Biochemist: The target is the Inhibitor I9 domain-containing protein from Polyporales.

Target sequence: MTSPDNLLEIERTAGNKKDSSYIVRLKPGVDKSVHLTWLRERLGRNSEITHDYNAGFLNAFAGKFDEETLNFLRASPDVENISEVLSSAYV

Starting binder: NKKLVNRWMSAYLNILLLGEKLISKKDKDSLEKYAKIFFKNPSDKEQKKFYKKLMKVLKKLKKKTDDKEEIARIEAIMKSLRKLRQ

This is the structural model for those sequences.
């Protein structure tokens, strides 16, 4: 359990975002497959992992995450950063 | 500084996601080379090199797609990169 001051802030963009789509970076040294197994057990009904970045230095994935799933990620000690997927230039 | 590096990383990851099927392996490998150098030790010199390569790849992607929403997404990323360039 983390306090409100310890929840990871989501990195927002200046433009429009793609609906419920986020990029998640894990901390260096975190085993991505173990983390994803944990996440899949907690995915909300409308959440899914949509992309796995295969370059080793990235340790990242992307997905559509509802608020409940996003809060699990925000509270996770494994997560370095969460940012929005850009959708369009409409601002 | 950490916020700036995170914004560069976000832009890079958005480009890889957007261009997953359209960016050639050669361009992906080249982007990765510049990205590794920049993110290991960020400097103005390496930022300019990474910026130039990212913009070249984005311009290629824009030419390869006819989808108005994908073009708008590419343009949003280009605008974001121009702001990050300082």
């Amino acid at each position: 359990m983390t306090s409100p001051d310890n929840l990871l802030e989501i990195e927002r963009t200046a433009g429009n975002k793609k609906d419920s789509s986020y990029i998640v970076r894990l901390k260096p040294g975190v085993d991505k497959s173990v983390h994803l197994t944990w996440l899949r057990e907690r995915l909300g009904r409308n959440s899914e992992i949509t992309h796995d970045y295969n370059a080793g230095f990235l340790n990242a994935f992307a997905g559509k995450f509802d608020e409940e799933t996003l809060n699990f990620l925000r509270a996770s000690p494994d997560v370095e950063n969460i940012s929005e997927v850009l959708s369009s230039a409409y601002v | 500084n950490k916020k700036l590096v995170n914004r560069w990383m976000s832009a890079y990851l958005n480009i890889l996601l957007l261009g997953e099927k359209l960016i050639s392996k050669k361009d992906k490998d080249s982007l990765e080379k510049y990205a590794k150098i920049f993110f290991k030790n960020p400097s103005d010199k390496e930022q300019k090199k990474f910026y130039k390569k990212l913009m070249k790849v984005l311009k290629k992607l824009k030419k390869k797609t006819d989808d108005k929403e994908e073009i708008a997404r590419i343009e949003a990323i280009m605008k974001s990169l121009r702001k990050l360039r300082q």

Structural biologist: All the structures and binding effects we discuss are computed, not measured in a laboratory.

Biochemist: In what direction, if any, would the binder mutation Leu16→Ile move predicted binding?

Structural biologist: It stays about put. Either side chain rests against target Tyr53 from the binder's first helix, so the change in branching seems tolerated. The starting binder remains the parent sequence.

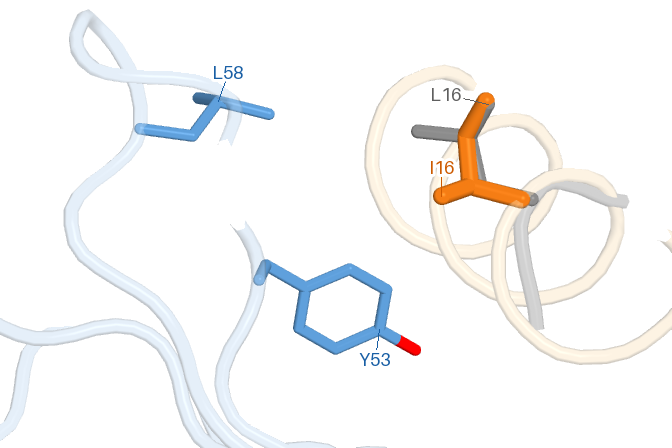
Leu16→Ile near target Tyr53 and Leu58, with the old side chain gray, the new one orange and target residues blue. Only one of the repeated predictions is pictured each time, with dashes for its possible hydrogen bonds; a bond that most other predictions lack is treated as absent in the text.

Biochemist: Does Leu13→Ile push predicted affinity up or down?

Structural biologist: Far down. Leucine sits among target Ile23, Arg25, Tyr53 and Leu58, with a backbone hydrogen bond to Tyr53. Isoleucine loses that bond and the Arg25 contact, probably because branching near the backbone fits this hollow poorly.

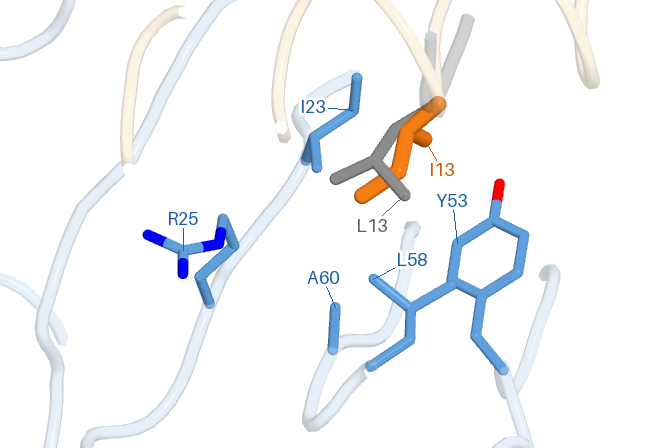
Leu13→Ile with target Ile23, Arg25, Tyr53, Leu58 and Ala60.

Biochemist: Good or bad for predicted binding: Asn6→Asp with Phe39→Tyr?

Structural biologist: Good, and this becomes the parent sequence. Aspartate turns a hydrogen bond to target Arg25 into a salt bridge, though it lies near the target's negative Glu80. In the second helix, Phe39 only grazes target Phe57, whereas tyrosine settles against Phe57 and Leu58. Either mutation could be responsible.

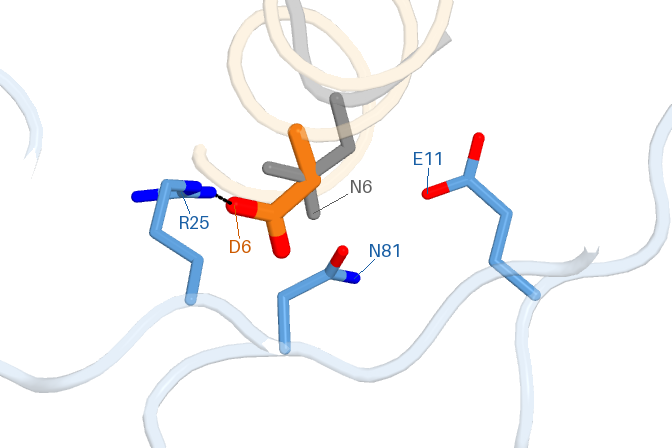
Asn6→Asp with target Glu11, Arg25 and Asn81.

Biochemist: In the model, does Lys36→Thr tighten or loosen the complex?

Structural biologist: Neither, appreciably. Both residues lean on target Phe57, which apparently needs neither lysine's length nor its charge. We keep lysine.

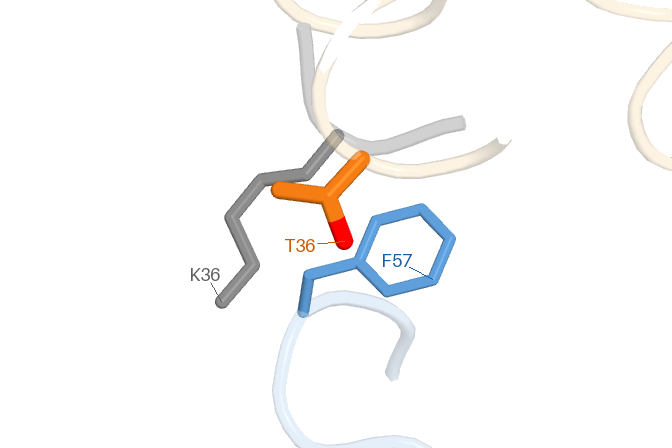
Lys36→Thr beside target Phe57.

Biochemist: Which way would Met9→Tyr with Asn14→Arg move predicted binding?

Structural biologist: Downward. Tyrosine keeps methionine's contacts with target Arg25, Phe57 and Leu58. Asn14 hydrogen-bonds to the target backbone at Glu84 and Leu86, and arginine retains only the Glu84 bond. That loss may matter, but the mutations aren't separated.

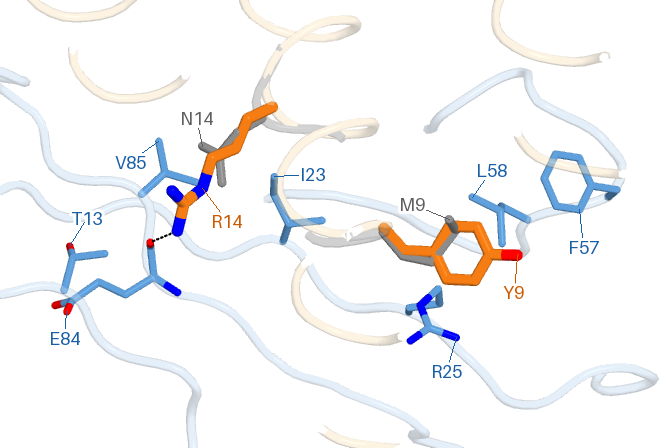
Asn14→Arg and Met9→Tyr with target Ile23, Arg25, Phe57, Leu58 and Glu84.

Biochemist: Your opinion on Leu13→Tyr plus Ala76→Gln: is affinity expected to go up or down?

Structural biologist: Sharply down. Tyrosine reaches target Ala60 but gives up both the contact and the backbone hydrogen bond with Tyr53. Glutamine, in the fourth helix, merely brushes target loops where alanine makes no steady contact. I suspect position 13, since isoleucine loses the same bond.

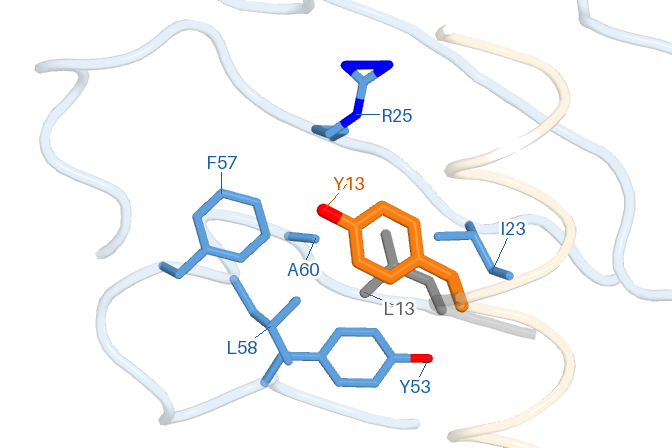
Leu13→Tyr with target Ile23, Tyr53, Leu58 and Ala60.

Biochemist: Is Ala76→Arg good or bad for modelled binding?

Structural biologist: Neither. Arginine adds hydrogen bonds to the target backbone at Ala14, Asn16 and Ser87, perhaps only repaying the cost of ordering a flexible side chain and displacing water. Alanine stays.

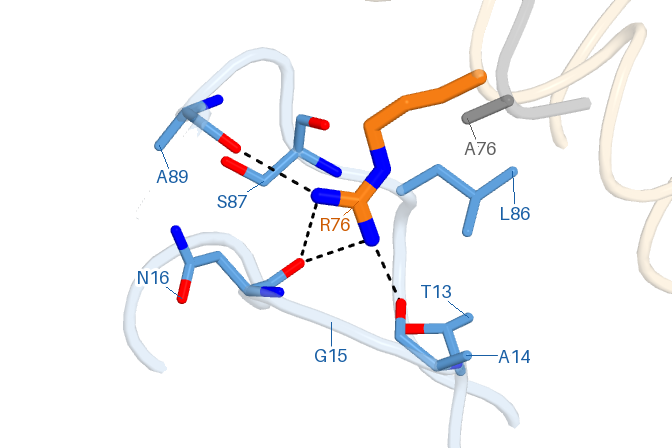
Ala76→Arg with target Ala14, Asn16 and Ser87.

Biochemist: Do Asp6→Asn and Glu70→Ala tighten or loosen the modelled complex?

Structural biologist: It is essentially unchanged, so the parent sequence stands. The salt bridge to target Arg25 reverts to a hydrogen bond, and alanine drops a faint contact with target Ser88. This hints that Tyr39 contributes more than Asp6 to the earlier gain, without proving it.

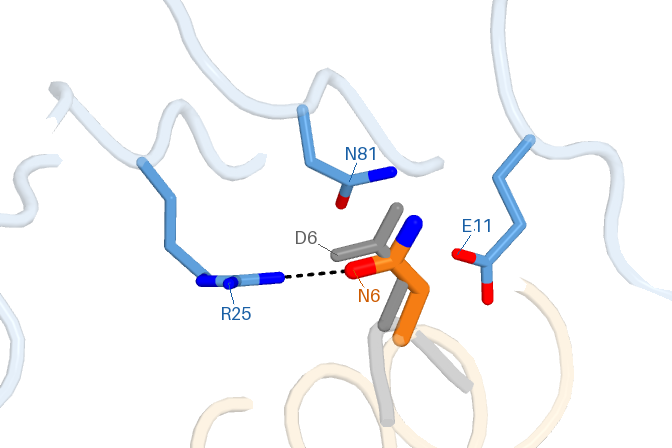
Asp6→Asn with target Glu11, Arg25 and Asn81.

Biochemist: Where would Lys36→Arg take predicted binding?

Structural biologist: Nowhere much. Arginine is also long and positive, and lies against target Phe57 as lysine does. It isn't carried forward.

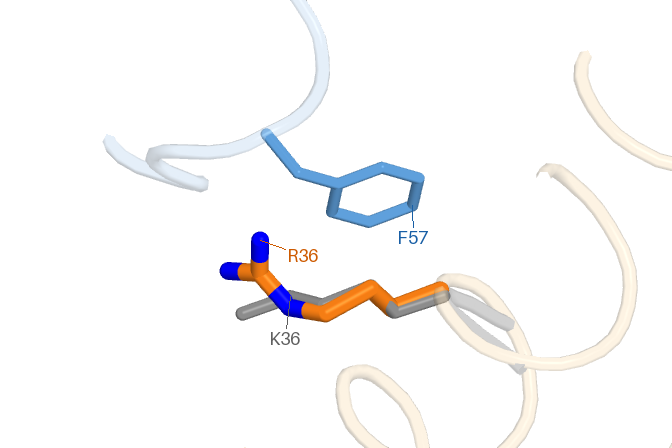
Lys36→Arg beside target Phe57.

Biochemist: Do Glu20→Asp and Ile77→Arg raise or lower computed affinity?

Structural biologist: Neither, it seems, and we keep neither. The shorter acid still touches target His51. Arginine gives up isoleucine's contact with target Leu86, and binder Asn14 loses its bond there, so the contacts don't explain the tolerance.

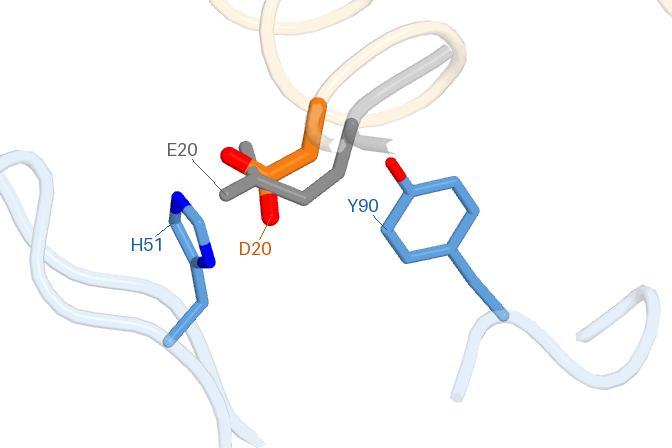
Glu20→Asp with target His51 and Tyr90.

Biochemist: Good or bad in the predictions: Lys36→Leu with Ala72→Ile?

Structural biologist: Neither good nor bad. Leucine preserves the contact with target Phe57, and isoleucine reaches target Ser88, a small polar residue that probably offers it little. The parent sequence stays.

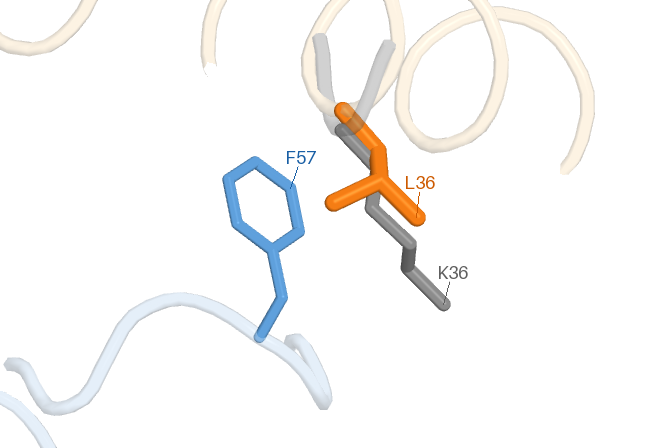
Lys36→Leu beside target Phe57.

Biochemist: Does Ala76→Ile tighten or loosen the computed complex?

Structural biologist: Neither. Isoleucine gains a hydrophobic contact with target Leu86, yet helps no more than arginine does, suggesting a peripheral position. Alanine remains.

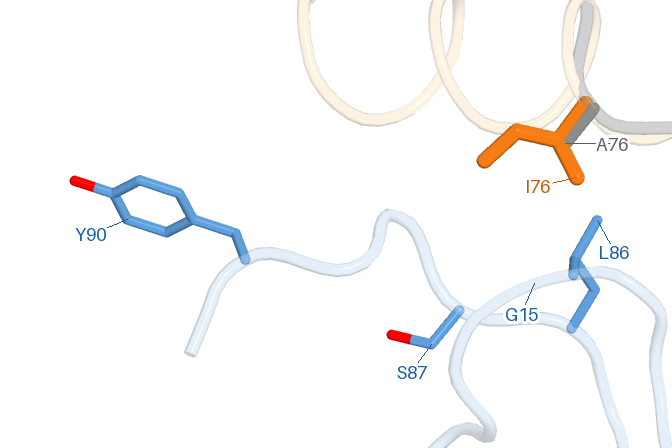
Ala76→Ile with target Gly15, Leu86, Ser87 and Tyr90.

Biochemist: In what direction would Asp6→Ser move predicted binding?

Structural biologist: It holds roughly steady. Serine replaces the salt bridge with hydrogen bonds to target Glu11, Arg25 and Asn81, while binder Lys2 loses its salt bridge to target Glu80. A small neutral polar residue appears sufficient, though we retain aspartate.

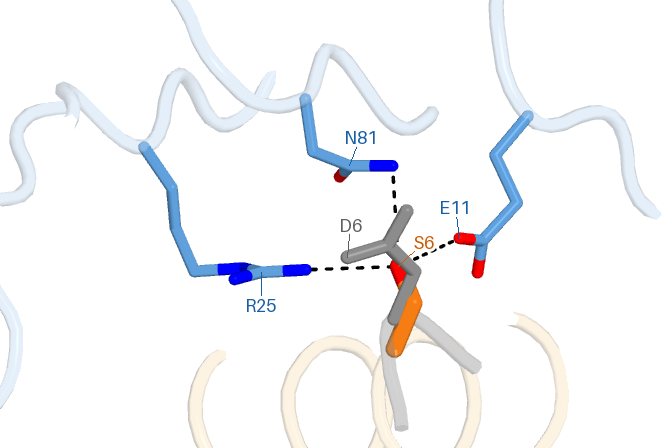
Asp6→Ser with target Glu11, Arg25 and Asn81.

Biochemist: Does Arg73→Ser push predicted affinity up or down?

Structural biologist: Up, giving a new parent sequence. Arginine hydrogen-bonds to the backbone of target Leu86 and lies along Ser87 and Ser88; serine simply hydrogen-bonds to Ser88. Meanwhile binder Leu17 gains contacts with target Ile23 and Tyr53, plus a backbone-to-backbone hydrogen bond with Tyr90. The smaller residue may let the target's tail settle against the first helix.

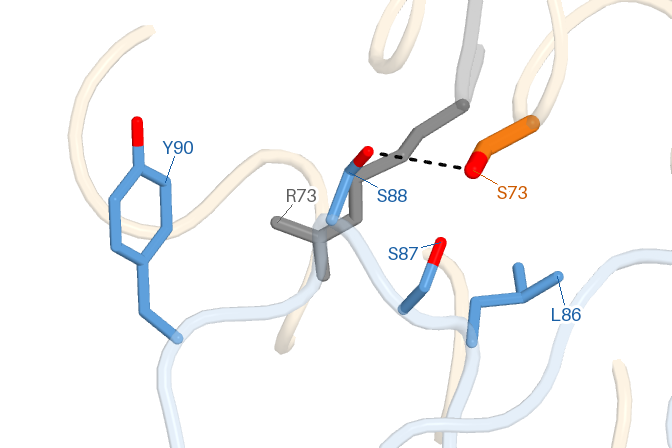
Arg73→Ser with target Leu86, Ser87, Ser88 and Tyr90.

Biochemist: Are Lys2→Arg and Glu20→Arg together good or bad for modelled binding?

Structural biologist: Bad. Lys2 makes a salt bridge and a hydrogen bond with target Glu80, which arginine hardly reaches. Position 20 touches target Tyr90 either way, but its charge reverses. Either mutation could carry the cost.

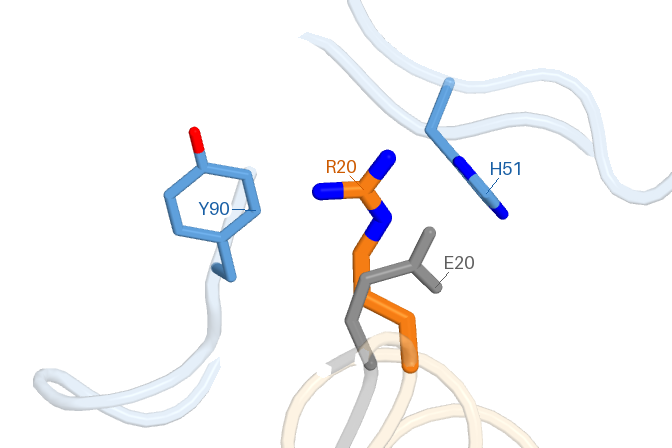
Glu20→Arg with target His51 and Tyr90.

Biochemist: In the model, do Asp6→Lys and Lys36→Phe tighten or loosen the complex?

Structural biologist: They loosen it greatly. Phenylalanine keeps the contact with target Phe57. Lysine forfeits the salt bridge to target Arg25, and binder Lys2 lets go of target Glu80. Since serine tolerates losing those salt bridges, I suspect the positive charge near Arg25, although phenylalanine's bulk may contribute.

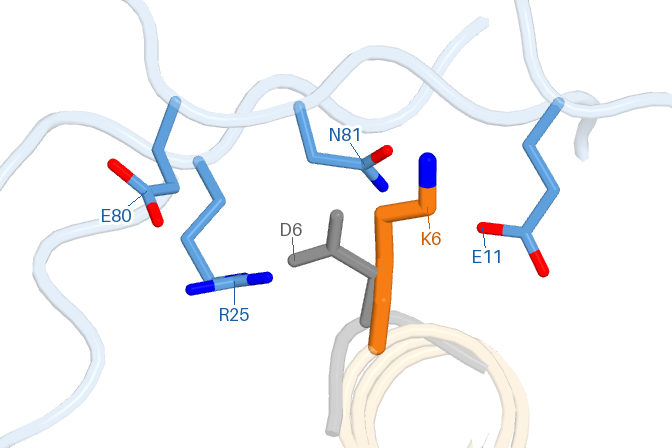
Asp6→Lys with target Glu11, Arg25, Glu80 and Asn81.

Biochemist: Which way would Asn14→Ile move predicted binding?

Structural biologist: Steeply downward. Isoleucine touches target Ile23 and Val85, but its side chain cannot make asparagine's hydrogen bonds to the backbone of Glu84 and Leu86. Binder Leu17 also loses its bond to target Tyr90, so asparagine probably helps hold the target's tail in place.

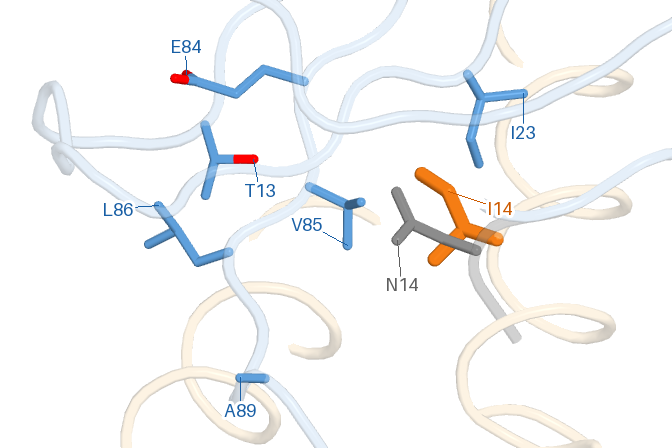
Asn14→Ile with target Ile23, Glu84, Val85 and Leu86.

Biochemist: And Ala35→Ile: up or down for computed affinity?

Structural biologist: Far down. Both residues contact target Phe57, but binder Met9 loses target Leu58, and binder Ser10 loses hydrogen bonds to target Glu11 and Asn81. The extra bulk may wedge the partners out of position.

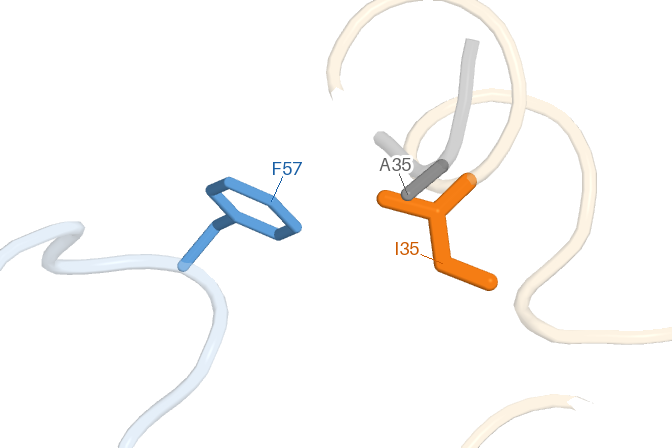
Ala35→Ile beside target Phe57.

Biochemist: Which design is best overall?

Structural biologist: The one carrying Asn6→Asp, Phe39→Tyr and Arg73→Ser. It is predicted to bind far better than the start, with a confidently modelled interface.

Final binder: NKKLVDRWMSAYLNILLLGEKLISKKDKDSLEKYAKIFYKNPSDKEQKKFYKKLMKVLKKLKKKTDDKEEIASIEAIMKSLRKLRQ

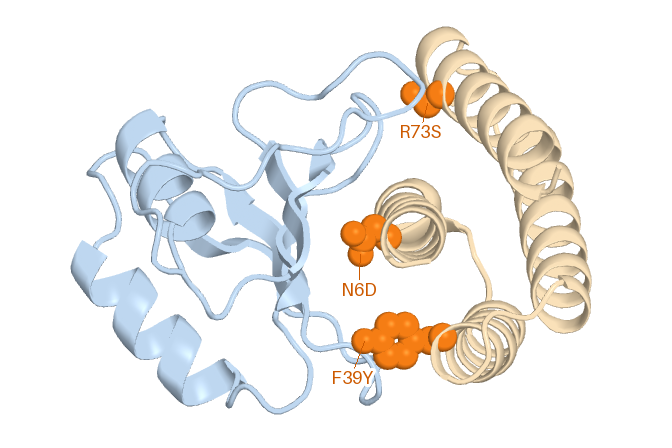
The final complex, with the target pale blue, the binder pale orange and side chains that differ from the start as orange spheres.

Biochemist: What does this target want from a binder?

Structural biologist: The predictions favor a closely fitted first helix: Leu13 among target Ile23, Tyr53 and Leu58, flanked by hydrophobic Met9 and Leu17, with Asn14 bonding to the target backbone at Glu84 and Leu86. Binder position 6 suits a small acidic or neutral polar residue facing target Arg25, and Lys2 pairs with target Glu80.

Around target Phe57, they favor small Ala35 and probably Tyr39; beside the target's tail, serine at binder position 73. Binder positions 16, 36 and 76 accept some substitutions without predicted gain. The things to avoid are isoleucine at 13, 14 or 35 and, less certainly because they come in paired mutations, tyrosine at 13, arginine at 14 and lysine at 6.